The target is an HPt domain-containing protein from Nitrososphaerota, and the sequence used may cover just one domain. The site was a mostly helical surface with adjoining loops, and the binder was a nanobody (VHH).

Target sequence: MGKGILNFMNSLLAGKFAEAERSLERMEKKSKTPEERRVIHALRGLLNAYQLDDRDSLIYRIFMDADPQENAREVLKALELHLKQLDKGSDGYFEAWSFILKNIKSLPIPHRLRAENQEEAS

Starting nanobody: QVQLAETGGGLVQPGGARTLSCAASESISRLLVIGWYRQAPGKPRELVAEIFIGGFISYGDSLKGRFTISRDNAANTVNLQMNNLAPEDTALYYCNALPILSRDRGNYWGQGTQVTVSS

Here is the predicted structure of the unmutated complex.
């Protein structure tokens, strides 16, 4: 599941939406548990938000400020503390977000933000 | 700085219903978590209901089925519909929010609104 999440995210943030959708469909076909289906649900929501250019979405909020790694670490810490206080067990929805946040530095800057920075500099 | 304002508290008869509303100073789309907690005198504060970013909803263990949380994006509020209220639901109800980026400020709390269920 983890390698599939990174493949999906790389395609998505590069703006390769058809490739991202195919990656998600492959993961969905291989999913066997309700937990894995919750991972798919989280990724599909992220696909929809990024396709619609929802600038209030979590991914944009992490990357739009100056330090995406620090921002991701801050969100992850706050999320984990909050879930621990609720004594909640593992959940695929939150595990998907946790995995993405832990791997933020291996992901590309969202393609729309890269394009905008280049246009402003020129 | 997220500011939260609760409304809708008051006196309710047993079996009655009430809707609490939490107005936020920032777009609720910028919040990682927003929801409701309550605290009765002499008891620890407990989760009533909350909405996570992306729409996932979690309810307190003993409250499922009687209480419903929802958000109103047009009004920028998060509402708690409480049905079939009983004296044990008497408490101070707090709105709580955790921004996506808290910048070391942590969770934000409202002042609370009192709900009193009396015979």
């Amino acid at each position: 599941m983890g390698k599939g999440i990174l493949n999906f995210m790389n395609s998505l943030l590069a703006g390769k939406f058809a490739e991202a959708e195919r990656s998600l469909e492959r993961m969905e076909k291989k999913s066997k548990t309700p937990e894995e289906r919750r991972v798919i649900h989280a990724l599909r929501g992220l696909l929809n938000a990024y396709q619609l250019d929802d600038r209030d979405s979590l991914i944009y909020r992490i990357f739009m400020d100056a330090d995406p790694q620090e921002n991701a670490r801050e969100v992850l810490k706050a999320l984990e503390l909050h879930l621990k206080q609720l004594d909640k067990g593992s959940d695929g929805y939150f595990e998907a977000w946790s995995f993405i946040l832990k791997n933020i530095k291996s992901l590309p800057i969202p393609h729309r933000l890269r394009a905008e920075n280049q246009e402003e500099a020129s | 700085q997220v500011q939260l304002a609760e409304t809708g508290g008051g006196l309710v008869q047993p079996g009655g219903a009430r809707t609490l509303s939490c107005a936020a100073s920032e777009s609720i789309s910028r919040l990682l978590v927003i929801g409701w907690y309550r605290q009765a005198p002499g008891k620890p504060r407990e989760l009533v209901a909350e909405i996570f970013i992306g729409g996932f909803i979690s309810y307190g263990d003993s409250l499922k089925g009687r209480f419903t949380i929802s958000r109103d994006n047009a009004a920028n509020t998060v509402n708690l519909q409480m049905n079939n209220l009983a004296p044990e639901d008497t408490a101070l109800y707090y709105c709580n929010a955790l921004p996506i980026l808290s910048r070391d400020r942590g969770n934000y709390w409202g002042q609370g609104t009192q709900v009193t269920v009396s015979s």

Residues are numbered sequentially along each chain, without an antibody numbering scheme. The target's helices presented hydrophobic and aromatic side chains (L58, V75, A78, L79, L86, Y93, F94, W97) among polar and charged ones (R38, R61, E74, H82, Q85), while its loops supplied D54, D56, K88 and D91. All structures, and all judgments of whether binding rose, fell or held steady, were computed rather than measured. Each candidate was built on the current lead and compared with it, beginning with the starting nanobody, and its mutations were carried forward only if it became the lead.

Predicted binding affinity following I100H turned out much lower. In CDR3, I100 had rested against target L58 and R61. With histidine there, the complex could not be modelled reliably, so there were no new contacts to interpret. A polar ring may have been a poor substitute for an aliphatic side chain beside L58. The starting nanobody remained the lead.

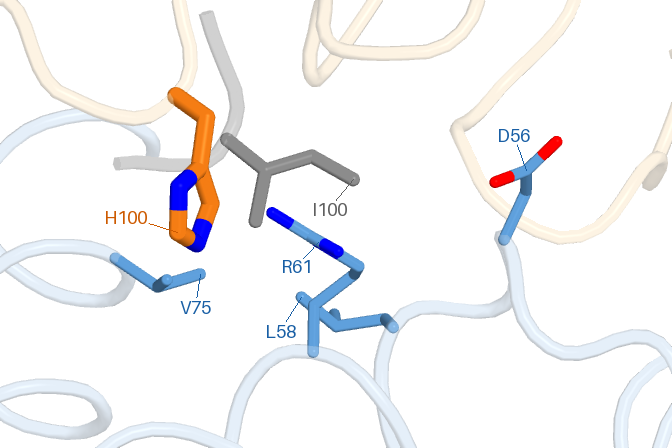
I100H is shown with target D56, L58, R61 and V75, with the old side chain in gray, the new one in orange and target residues in blue. These views use one predicted model apiece and draw its polar contacts as dashes; only those that persist from model to model count as bonds in the text.

S29R was predicted to be favorable for binding. The CDR1 serine had simply leaned on target D56. Arginine kept that contact and formed salt bridges with D54 and D56, so the gain plausibly came from offering a long, positively charged side chain to an acidic loop. This candidate became the current lead.

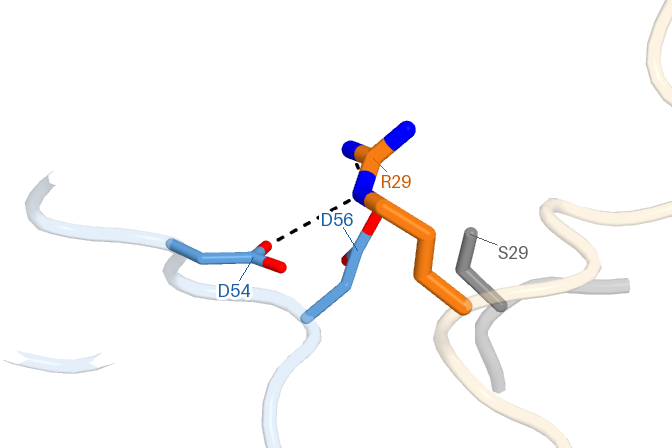
S29R is shown beside target D54 and D56.

L32F/I53D/N107T made the nanobody bind much better in the model. In CDR1, L32 had touched target V75 and L79, whereas F32 lay among L58, L79, Y93, F94 and W97, a hydrophobic cluster well suited to an aromatic ring. In CDR2, I53 had contacted target L58 and made a backbone hydrogen bond to Y93; D53 left L58 but still hydrogen-bonded to Y93. In CDR3, N107 had only grazed target H82, while T107 packed against and hydrogen-bonded to both H82 and Q85. The nanobody also shifted, and its E50 gained salt bridges with target R38 and K88, though it came near the like-charged D91. The gain could not be assigned to any one mutation, and all three entered the lead.

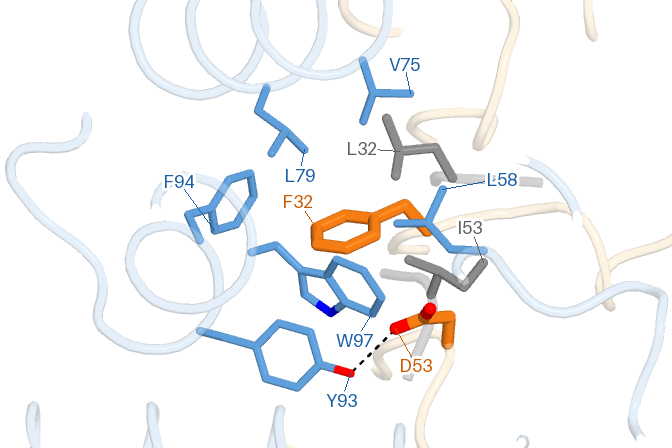
L32F and I53D are shown with target L58, V75, L79, Y93, F94 and W97.

Computed affinity after G54T was much lower. G54 in CDR2 had made a backbone hydrogen bond to target Y93. Threonine also bonded to Y93 and added a contact with target G45, while binder T107 lost its backbone bond to target Q85. These contacts did not explain so large a drop; the loop may have needed a backbone shape that glycine adopts more easily.

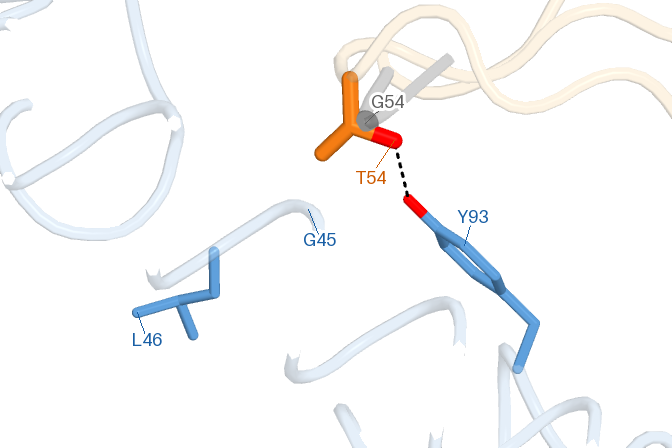
G54T is shown near target G45, L46 and Y93.

S58T/L98Q was unfavorable for predicted binding. Threonine preserved the serine's hydrogen bond to target R38. Glutamine, however, traded the CDR3 leucine's packing against target A78, L79 and H82 for a hydrogen bond to H82. The nanobody moved, and its F32 lost target F94 and W97. The loss of nonpolar contact seemed the likelier cause, although the mutations were not tested separately.

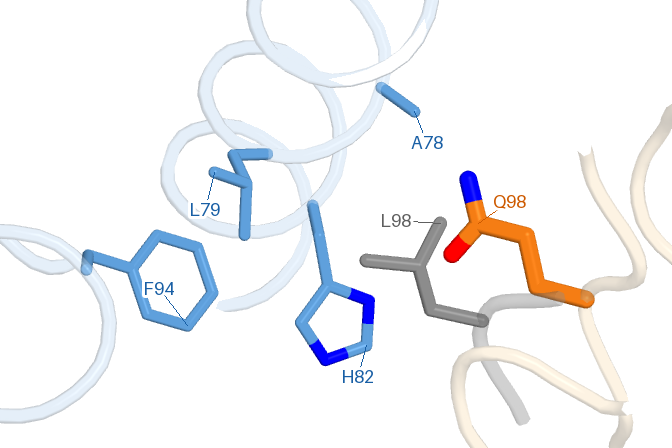
L98Q is shown with target A78, L79, H82 and F94.

V33A/D53A was expected to make the nanobody bind much worse. V33 in CDR1 had sat against target H82, and alanine found no lasting partner. At binder position 53, a hydrogen bond to target Y93 gave way to contact with L58, and neighboring G54 lost its own bond to Y93. Either truncation, or both, could have been responsible.

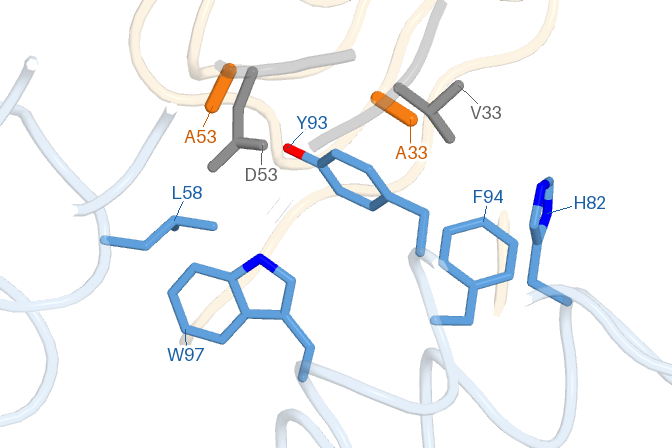
V33A and D53A are shown with target L58, H82, Y93, F94 and W97.

Predicted affinity following the reversion R29S was essentially unchanged. The salt bridges to target D54 and D56 were replaced by a hydrogen bond to D56. Arginine had helped earlier, so its value apparently depended on the rest of the interface, perhaps shrinking once the nanobody had shifted and gained other contacts. The current lead kept R29.

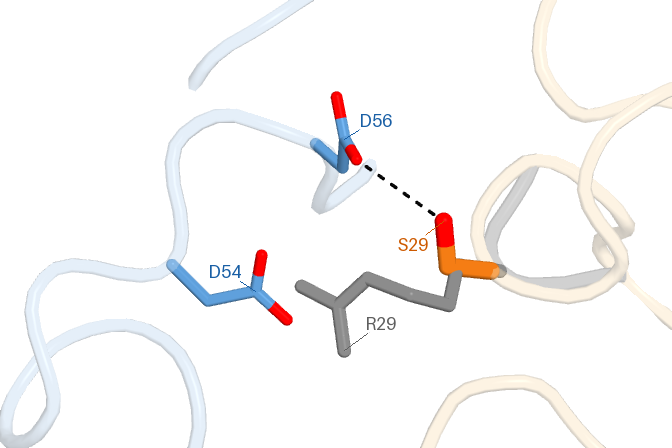
R29S is shown beside target D54 and D56.

G54L/I100R/T107L was computed to be strongly unfavorable for binding. In the lead, these positions had engaged target Y93, L58 and the H82 and Q85 pair, respectively. The candidate gave no trustworthy placement on the target, leaving the cause open, though it altered two positions where single mutations had already fared badly.

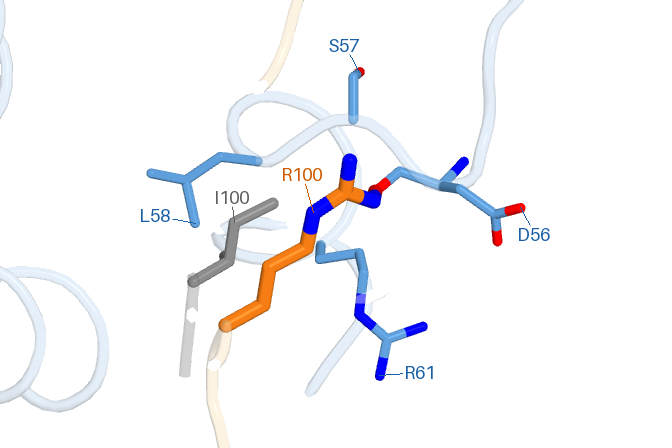
I100R is shown with target D56, S57, L58 and R61.

F52N/I100W/G106Q made the modelled nanobody bind much worse. F52 in CDR2 had packed against target Y93 and F94, and asparagine retained only Y93. W100 kept target L58 and added R61, while binder position 106 stayed on the fringe. The salt bridges from binder R29 to target D56 and from binder E50 to target K88 disappeared. Removing a ring from the aromatic patch and adding bulk to CDR3 were both plausible costs.

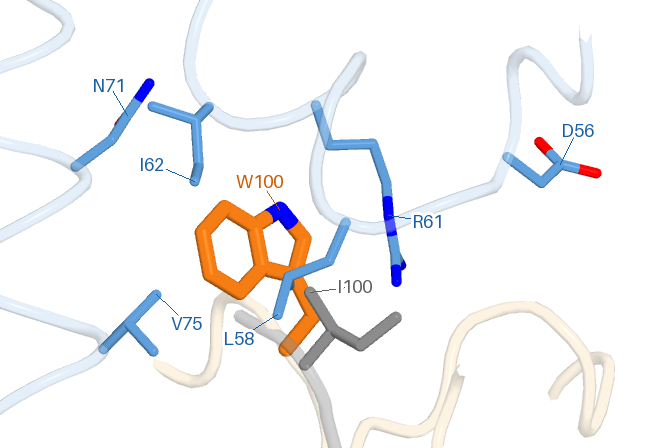
I100W is shown among target D56, L58, R61, I62, N71 and V75.

Computed affinity after P99Y/I100V came out higher. I100 had contacted only target L58, whereas the smaller valine touched L58 and V75 and made a backbone hydrogen bond to R61. Next door, binder L101 also gained contact with L58 and a backbone bond to R61, and framework R45 bonded to the backbone of target L86. Neither proline nor tyrosine at position 99 engaged the target consistently, but replacing the proline may have let CDR3 settle differently. Both mutations were carried into the current lead, their separate contributions unknown.

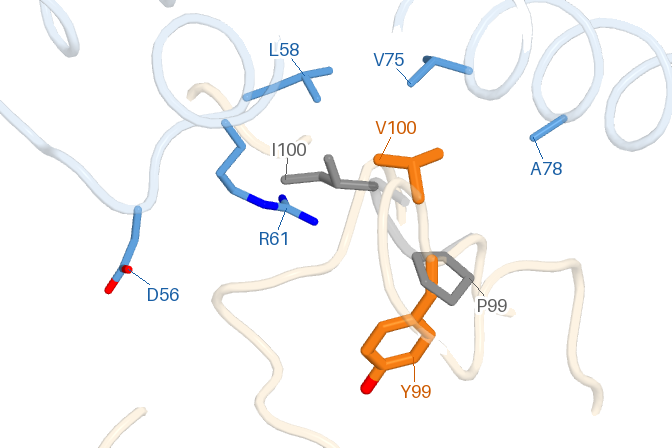
P99Y and I100V are shown with target D56, L58, R61, V75 and A78.

L98R was predicted to be unfavorable for binding. Arginine kept the leucine's contacts with target A78 and H82, reached L81 and hydrogen-bonded to H82 and Q85, but it let go of L79. As in the glutamine candidate, binder F32 lost target F94 and W97. The added hydrogen bonds apparently did not make up for a poorer fit in the hydrophobic center.

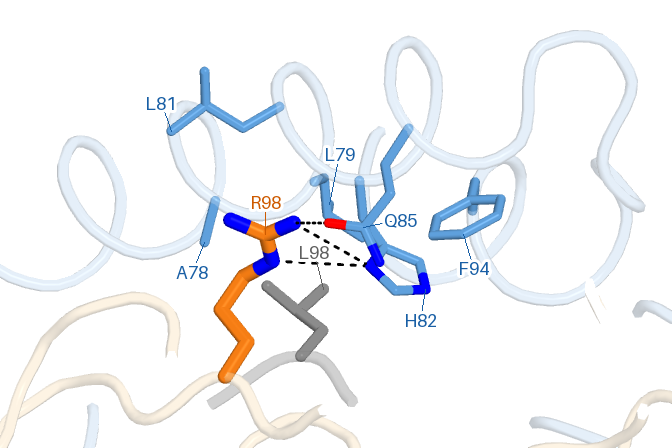
L98R is shown with target A78, L79, L81, H82, Q85 and F94.

R30G/L98Y made the nanobody bind much worse by prediction. R30 in CDR1 had lain against target R61 despite their like charges, and glycine all but removed that contact. Y98 touched target A78 and L81 but gave up L79 and H82, and binder D53 and G54 both lost their hydrogen bonds to target Y93. The ring may have fitted poorly in the leucine's place, though a cost from the glycine could not be excluded.

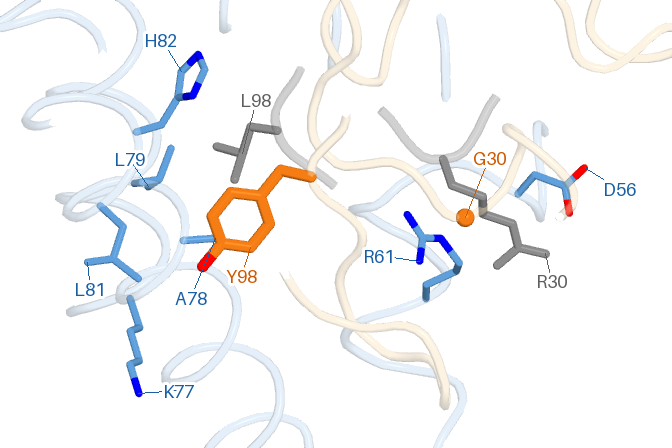
R30G and L98Y are shown with target residues including R61, A78, L79, L81 and H82.

Modelled affinity following F32G/L98I fell sharply. Without its ring, binder position 32 no longer held on to target L58, L79, Y93, F94 or W97. Isoleucine at 98 kept only target H82, and the nanobody changed position. Vacating the hydrophobic cluster was probably costly, while the isoleucine's reduced contact hinted that shape mattered at 98 as well as hydrophobicity.

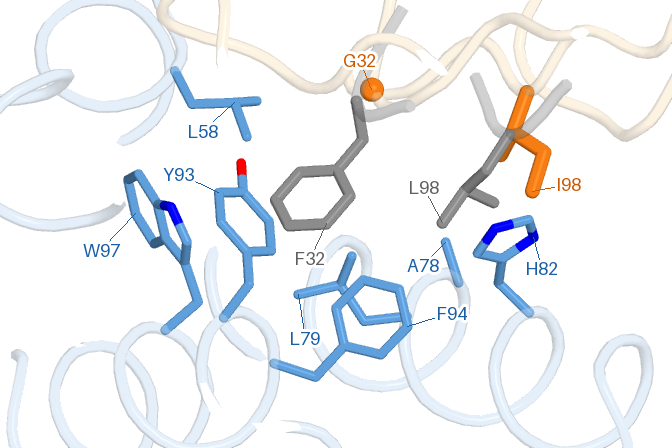
F32G and L98I are shown with target L58, A78, L79, H82, Y93, F94 and W97.

F56Y was about neutral for predicted binding. Both rings at this CDR2 position lay against target R38, H41 and Y93, suggesting that there was room for the hydroxyl but little for it to gain. The current lead kept F56.

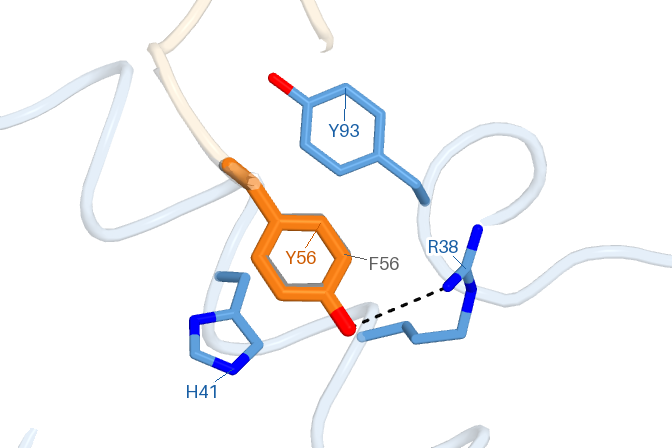
F56Y is shown beside target R38, H41 and Y93.

With R30S/S58G, the nanobody was expected to bind much as before. S30 replaced the like-charge pairing with target R61 by a hydrogen bond, while G58 gave up the serine's hydrogen bond to target R38. A gain and a loss may have cancelled, or neither position may have mattered much. Neither mutation was kept.

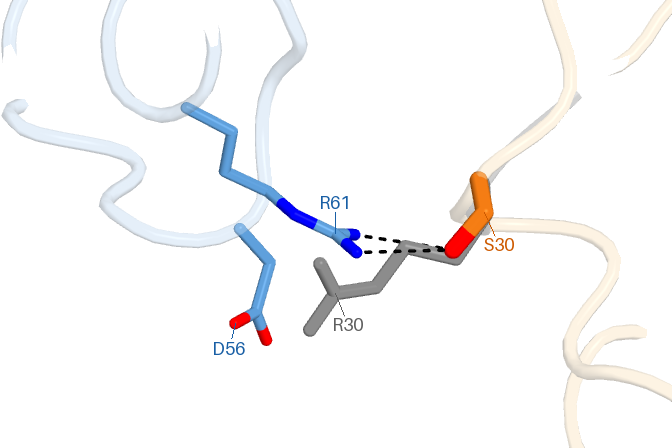
R30S is shown near target D56 and R61.

Predicted affinity after S58Y/L98A turned out much lower. Y58 exchanged the bond to target R38 for one to K88 and packed against K88 and F94. A98 kept none of the leucine's contacts with target A78, L79 and H82. The nanobody was repositioned, and its F32 lost target Y93, F94 and W97. This fitted a role for L98 in keeping F32 seated, although the tyrosine could also have driven the movement.

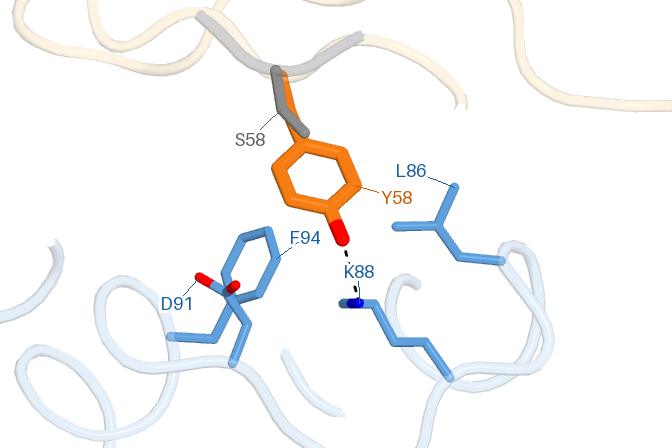
S58Y is shown with target L86, K88, D91 and F94, with the old binder superimposed on the new pose.

L101I was computed to be roughly neutral for binding. The CDR3 leucine had touched target L58, R61, I62, N71 and V75, while isoleucine touched only L58 and R61 and lacked the backbone bond to R61. New contacts elsewhere, including binder L98 with target F94 and binder R105 with target N71, may have compensated. L101 stayed in the lead.

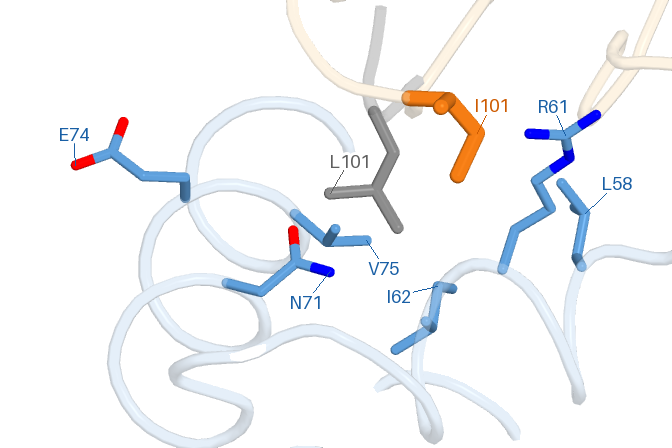
L101I is shown among target L58, R61, I62, N71, E74 and V75.

D53L/S58E/N96T made the nanobody bind worse in the model. L53 bonded to target Y93 through the backbone, in place of the aspartate's hydrogen bond. E58 turned the serine's hydrogen bond with target R38 into a salt bridge but sat near the acidic D91. Binder E50 lost those same two interactions, so the charge pairing seemed merely to have moved. Position 96 in CDR3 hardly met the target in either form. The contacts singled out no cause, and the candidate was dropped.

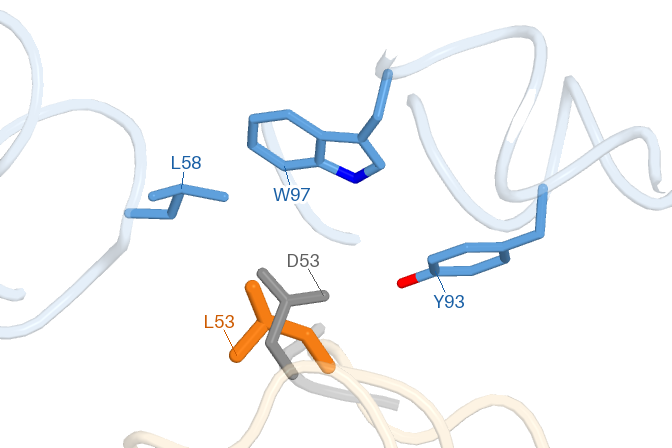
D53L is shown with target L58, Y93 and W97.

The best design overall carried S29R/L32F/I53D/P99Y/I100V/N107T. It was predicted to bind much better than the starting nanobody, and its interface was modelled with confidence.

Final nanobody: QVQLAETGGGLVQPGGARTLSCAASESIRRLFVIGWYRQAPGKPRELVAEIFDGGFISYGDSLKGRFTISRDNAANTVNLQMNNLAPEDTALYYCNALYVLSRDRGTYWGQGTQVTVSS

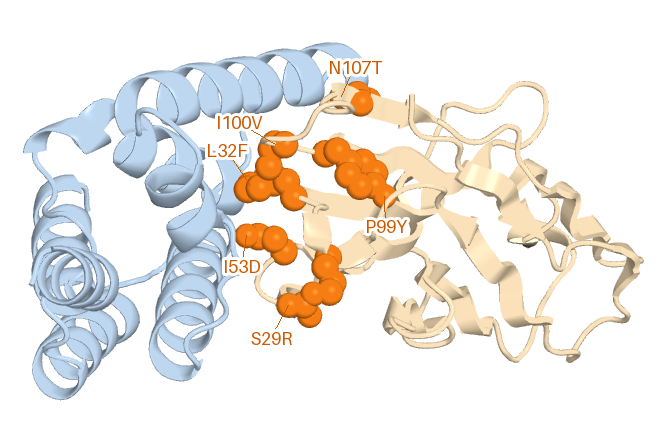
The whole final complex is shown with the target in pale blue, the binder in pale orange and the side chains that differ from the start as orange spheres.

The predictions favored a binder that covered the target's hydrophobic center with well-fitting side chains: phenylalanine at 32 against target L58, L79, Y93, F94 and W97, leucine at 98 against A78, L79 and H82, and aliphatic residues at 100 and 101 beside L58 and R61. In CDR2, they favored glycine at 54, with the best design placing D53 and aromatic rings at 52 and 56 around target Y93. Binder V33 and T107 covered target H82, the threonine adding hydrogen bonds there and at Q85. Several of these preferences rested on combined mutations. Arginine at 29 suited the target's acidic loop but was dispensable in a later lead, and tyrosine at 56, isoleucine at 101 and the R30S/S58G pair were tolerated.

The predictions argued against threonine at binder position 54, histidine at 100 and arginine at 98, each tested alone. Every other candidate that replaced L98 also lost ground, as did those that put a large residue at 100 or shrank F32, V33 or F52. Above all, they favored preserving the central packing over adding hydrogen bonds at its expense.